# Fitting a nanobody to a carrier protein, substitution by substitution

A protein surface that mixes oily side chains with charged ones poses an awkward problem. A binder gains by shielding the oily groups from water, but pays for any charge it buries without a partner. The site here, on a carrier domain-containing protein from a Gemmatimonadota bacterium, presented that mixture.

Target sequence: MSDIFEKLIPIFRNVFDDDELIINETTNAEDIDEWDSLAHIRLVISIEKVFELRFTTDEISNLANVGDMAKLIMKKQTSG

Starting nanobody: QVQLVESGGGSVQAGGSLRLSCAASGVSLSDYLLGWFRQAPGKQREFVAAITDDGDRTYYADSVKGRFTITRDNAKNTMYLQMDSLKPEDTAVYYCNAFTLDDDLRILDYWGQGTQVTVSS

Predicted complex (target, then binder):
Amino acid sequence: MSDIFEKLIPIFRNVFDDDELIINETTNAEDIDEWDSLAHIRLVISIEKVFELRFTTDEISNLANVGDMAKLIMKKQTSG
Amino acid sequence: QVQLVESGGGSVQAGGSLRLSCAASGVSLSDYLLGWFRQAPGKQREFVAAITDDGDRTYYADSVKGRFTITRDNAKNTMYLQMDSLKPEDTAVYYCNAFTLDDDLRILDYWGQGTQVTVSS
């Protein structure tokens, strides 16, 4: 889990162009003003590239916060 | 050295169709999220459509759903926007965009110079 967060931090910082951005398991779109639907798509494809995995449309629509992203990543790394 | 060049813009009457193309040079689009954006005079640039690198997922602004179709042809290093049932409110400069995250986690974000679409009643 912590190694997943270590990889998520630079992804978020680069997508939002904020090298001091802090994220945790409860961070969501209400916490980051620039997290609109385009930014969400960009985050998802960046995560897919870094972790070498693919999300389904249902999985993408059900992500509520960074903690949900990390759990989904861990699930896909262990089961495929 | 990287260039994205839009084409296919022009003037059309309401109800008509246009097909925009975005051809890339200096970069392969195959690993990029591709998108179309537009900006009308006095308005902010708005998202129109996006297509993932593998083409499996497409996204559309609500204002264009059912009327516009984004596609990509990686062999030609080109993406397209088919615009049907055009309305005067679709009048804007249309920009193509290519976005990815490189292996060093740097953003690669390229924009074309835009092509004008004018829809008259």

Every structure and binding effect described here was computed, not measured. Residues are numbered sequentially along each chain, without an antibody numbering scheme.

In the starting model, the nanobody covered the target's hydrophobic L38, I41 and I45 and formed salt bridges with its R42, E48 and R54. A script chose the substitutions, building each variant on the running best, initially the starting design.

## L to I at position 33, D to S at position 53

The binder's L33 lay against target I41, R42 and I45, while its D53 paired with target R54. According to the prediction, these substitutions made the binder worse at holding the target. The pose shifted, I33 kept only I45, and S53 had no steady partner. Either the altered shape or the lost charge could have been responsible.

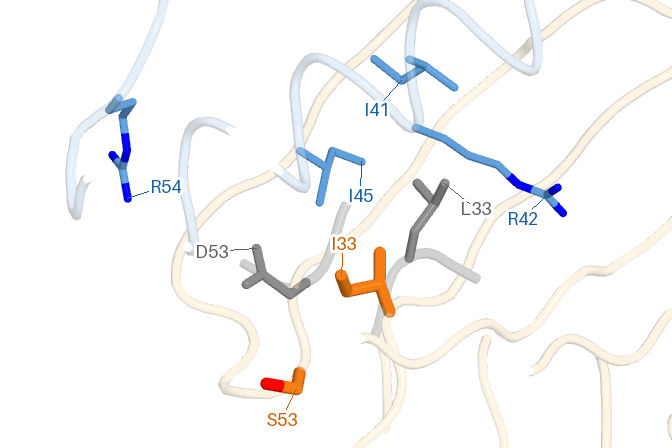
L to I at position 33 and D to S at position 53, with old side chains gray, new ones orange, and target I41, R42, I45 and R54 blue. In every panel, a dashed line is a polar contact in that particular model; a bond that most other predictions lack is treated as absent in the text.

## F to V at position 99

F99, in the binder's CDR3 loop, rested on target R42 and I45. The short version for valine here: likely much worse binding. No reliable pose emerged, so the contacts are unknown, but valine may have been too small to replace the ring.

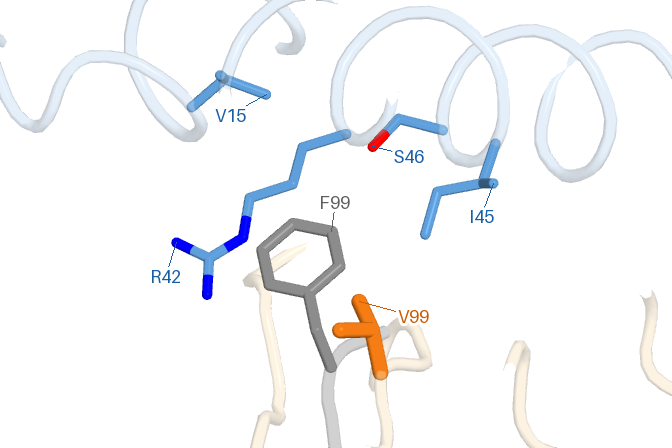
F to V at position 99, with target V15, R42, I45 and S46.

## R to A at position 57

The binder's R57, in CDR2, formed a salt bridge with target E48 and touched I60, though it sat near the like-charged R54. With alanine, predicted binding went down. A57 merely grazed R54, and the pose shifted. Arginine's reach and charge pairing probably outweighed any repulsion.

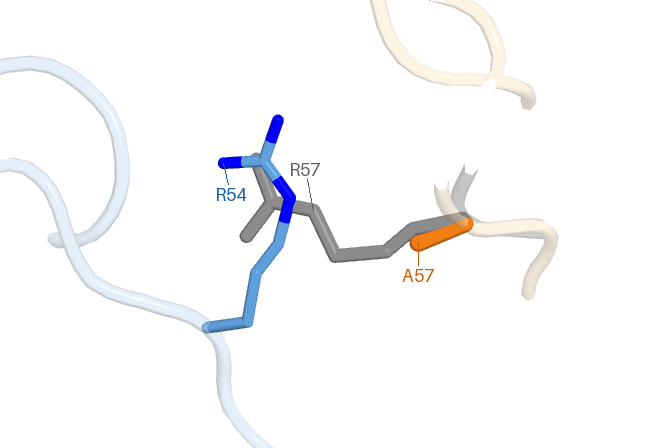
R to A at position 57 near target R54, with the old binder laid onto the new pose.

## F to I at position 99, D to W at position 103

Binder F99 covered target R42 and I45, whereas D103, also in CDR3, had no steady contact. With both replaced, the binder was predicted to hold the target far less firmly. There was no dependable pose. The resemblance to the valine result points toward the missing ring, although W103 may have contributed.

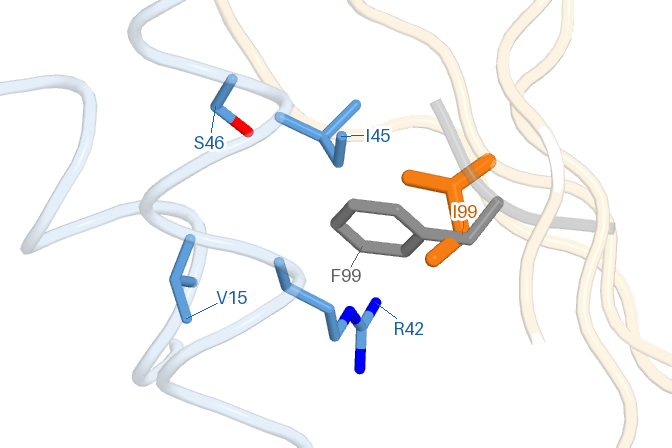
F to I at position 99, with target V15, R42, I45 and S46.

## D to Y at position 53, F to W at position 99

This variant replaced the binder's D53, paired with target R54, and its F99, on target R42 and I45. The prediction made it better at holding the target, and it became the running best.

Y53 lay against target I45 and hydrogen-bonded to E48. W99 kept the old ring's contacts and also reached target V15. Elsewhere, binder R57 gained a hydrogen bond to the target's F55 backbone, while binder D109 lost its salt bridge to R42. The larger side chains plausibly buried more hydrophobic surface, though this variant could not divide the credit.

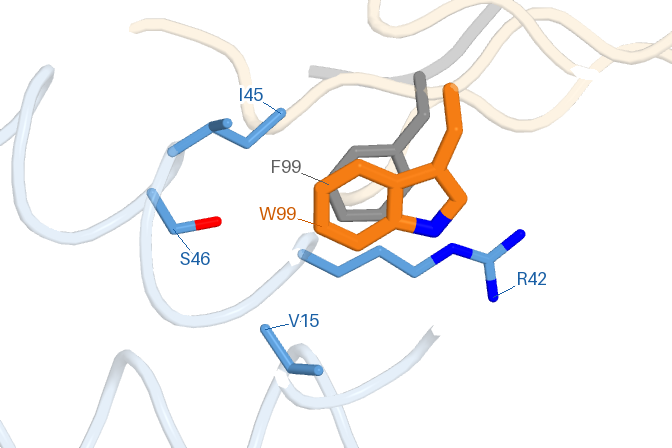
F to W at position 99, with target V15, R42, I45 and S46.

## L to Y at position 33, D to N at position 54

In the running best, binder L33 touched target I41 and I45, and binder D54 paired with target R54. The short version for this pair: likely worse binding. Y33 kept only I45, N54 had no lasting contact, and in the shifted pose binder Y53 left I45 and E48. Crowding at 33, lost charge at 54, or both could explain it.

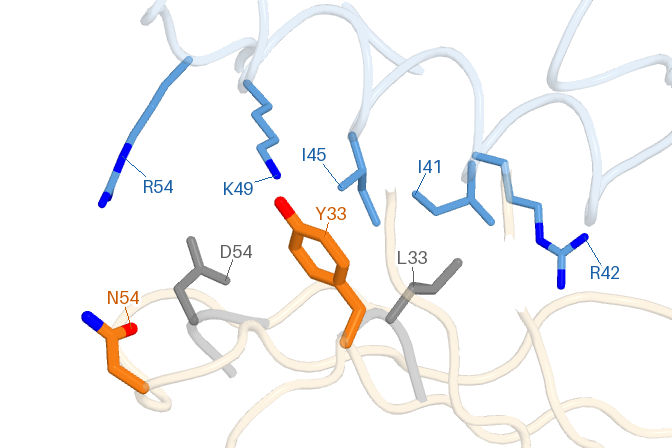
L to Y at position 33 and D to N at position 54, with target I41, I45 and R54.

## W to Y at position 99

Binder W99 spanned target V15, R42 and I45. With tyrosine, computed binding went down. Y99 retained only R42, and binder L105 lost target P10. This lone substitution suggests that tryptophan's broad double ring mattered beyond simply being aromatic.

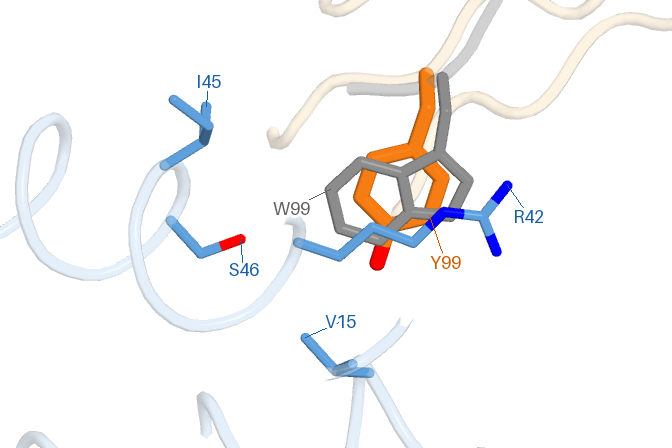
W to Y at position 99, with target V15, R42, I45 and S46.

## N to E at position 97, I to Y at position 107

In CDR3, N97 brushed target R42, and I107 sat against target N14 and V15. With these substitutions, the modelled binder held the target less firmly. E97 gained a salt bridge to R42 and Y107 a hydrogen bond to target S46, but neither Y107 nor W99 touched V15. The polar gains may not have repaid the lost hydrophobic contact.

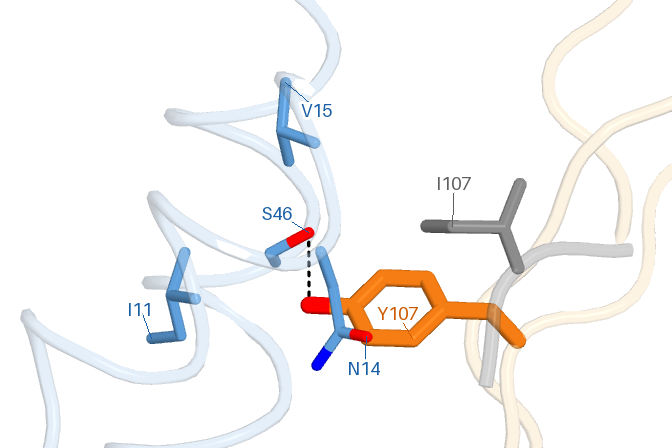
I to Y at position 107, with target I11, N14, V15 and S46.

## Y to R at position 59

The binder's Y59, in CDR2, leaned on target I41. According to the prediction, arginine left the binder about as good at holding the target, so the running best stayed. R59 also touched I41, its long carbon stem perhaps standing in for the ring.

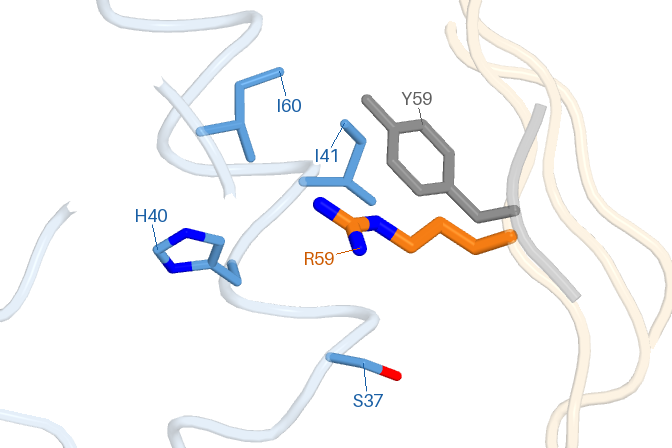
Y to R at position 59, with target S37, H40, I41 and I60.

## L to Q at position 33, Y to M at position 53

Binder L33 contacted target I41 and I45, while binder Y53 engaged I45 and E48. The short version for replacing both: likely far worse binding. Q33 kept only I45, M53 found no steady partner, and the pose shifted, with W99 leaving target V15. A polar amide on oily surface and the loss of tyrosine's contacts were both plausible costs.

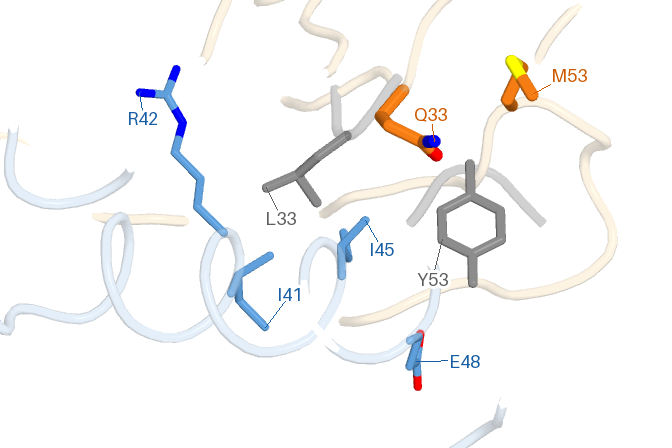
L to Q at position 33 and Y to M at position 53, with target I41, R42, I45 and E48.

## Y to L at position 59

Binder Y59 still rested on target I41. With leucine, predicted binding went up, and this variant became the running best, carrying Y53 and W99 forward. L59 contacted target S37 and L38 instead. Binder T52 gained target I45, although binder D54 lost its salt bridge to R54. A compact, oily side chain probably fitted well beside L38.

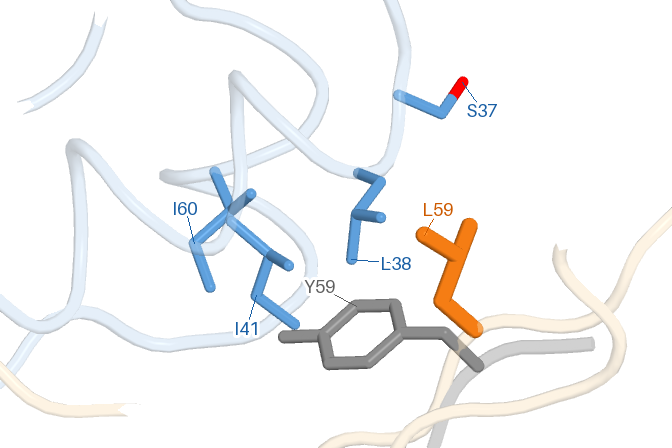
Y to L at position 59, with target S37, L38, I41 and I60.

## R to W at position 57, D to L at position 102

Binder R57 engaged target E48, I60 and the F55 backbone, while binder D102 only skimmed target K49. With both replaced, the binder was expected to hold the target less firmly. W57 touched target H40, I41, V44 and I60, and L102 had no steady contact. Broader packing apparently did not replace arginine's polar bonds, though position 102 may share the blame.

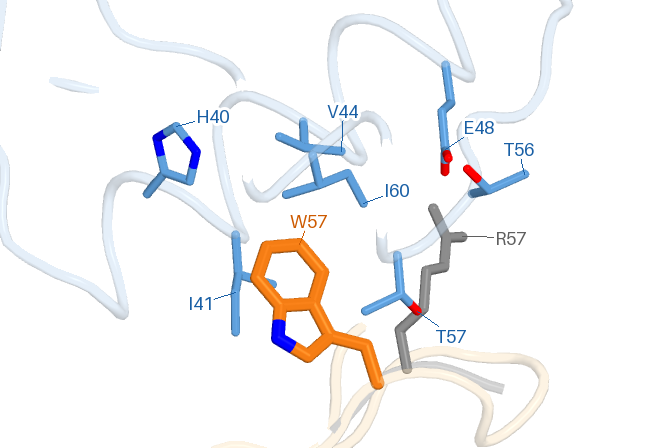
R to W at position 57, with target H40, I41, V44, E48 and I60.

## L to Q at position 59

Binder L59 nestled against target S37 and L38. According to the prediction, glutamine made the binder worse at holding the target. Q59 kept S37 but exchanged L38 for I41. The two side chains are similar in size, so leucine's hydrophobic contact with L38 was the likely difference.

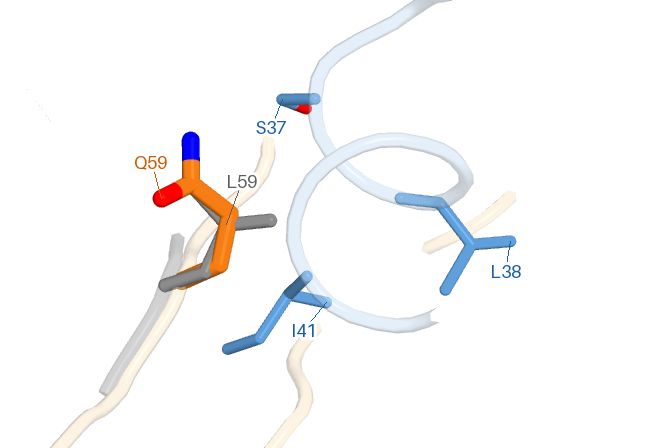
L to Q at position 59, with target S37, L38 and I41.

## L to Y at position 59, N to E at position 97

The binder's L59 met target S37 and L38, and its N97 lightly touched target R42. The short version for this combination: likely worse binding. Y59 returned to I41, E97 paired with R42, and binder T52 lost I45. The salt bridge seemingly could not compensate for giving up leucine.

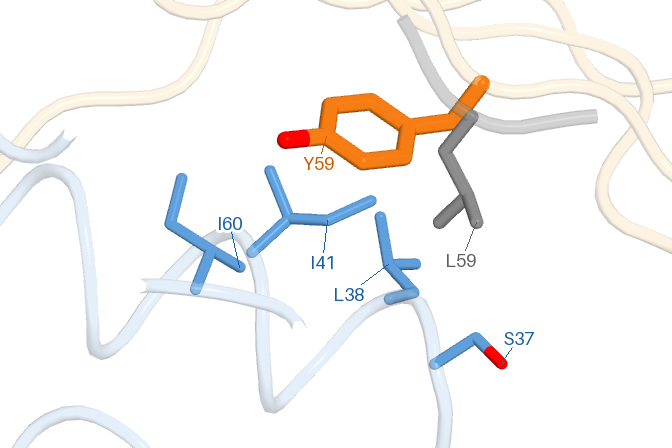
L to Y at position 59, with target S37, L38, I41 and I60.

## R to K at position 57, L to W at position 59

Binder R57 contacted target E48, F55 and I60, while binder L59 covered S37 and L38. With these substitutions, computed binding went down. K57 kept arginine's partners but sat near the positive R54, W59 moved to I41, and binder Y53 lost its hydrogen bond to E48. These changes may have outweighed new salt bridges from binder D54 and D56 to target R54.

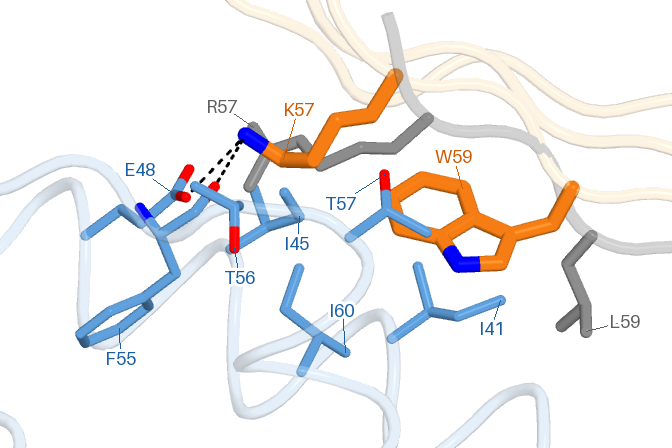
R to K at position 57 and L to W at position 59, with target I41, E48, F55 and I60.

## D to N at position 54

In the running best, binder D54 made only glancing contact with target R54. With asparagine, the modelled binder held the target less firmly. N54 had no steady contact, and binder T52 lost target I45. The contacts do not clearly explain this, though longer-range attraction to R54 may have mattered.

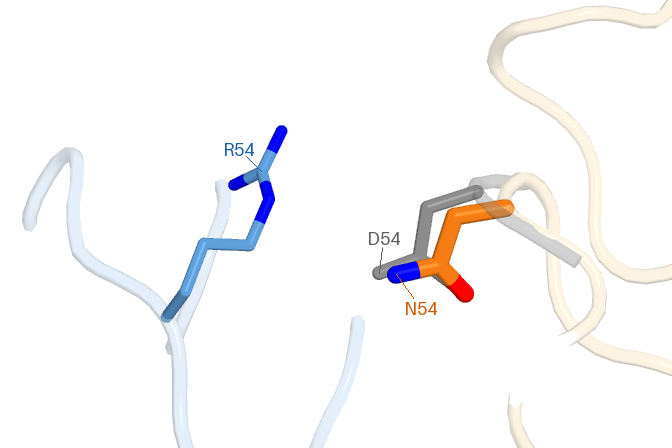
D to N at position 54, with target R54.

## What this target wants from a binder

The overall best design combined D to Y at position 53, Y to L at position 59 and F to W at position 99. It was predicted to bind far better than the start, with a confidently modelled interface.

Final sequence: QVQLVESGGGSVQAGGSLRLSCAASGVSLSDYLLGWFRQAPGKQREFVAAITYDGDRTLYADSVKGRFTITRDNAKNTMYLQMDSLKPEDTAVYYCNAWTLDDDLRILDYWGQGTQVTVSS

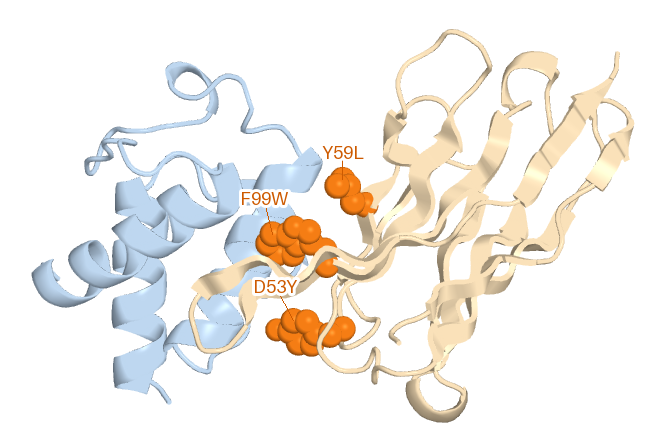
The final complex, with the target pale blue, the binder pale orange and side chains that differ from the start as orange spheres.

The predictions favored well-fitted hydrophobic cover. That meant a broad tryptophan at binder position 99 over target V15, R42 and I45, leucine at 33 against I41 and I45, and leucine at 59 joining the framework's F37 and F47 around target L38. Beside this patch, they favored tyrosine at 53, touching I45 and hydrogen-bonding to E48 and R54, arginine at 57, bonding to E48 and the F55 backbone, and a negative charge at 54.

They disfavored smaller side chains at 99, alanine at 57, asparagine at 54, and polar or bulky replacements for leucine at 59. Replacing L33 also accompanied weaker predicted binding, though it was never tested alone. Added salt bridges did not rescue variants that gave up hydrophobic contacts with target V15 or L38.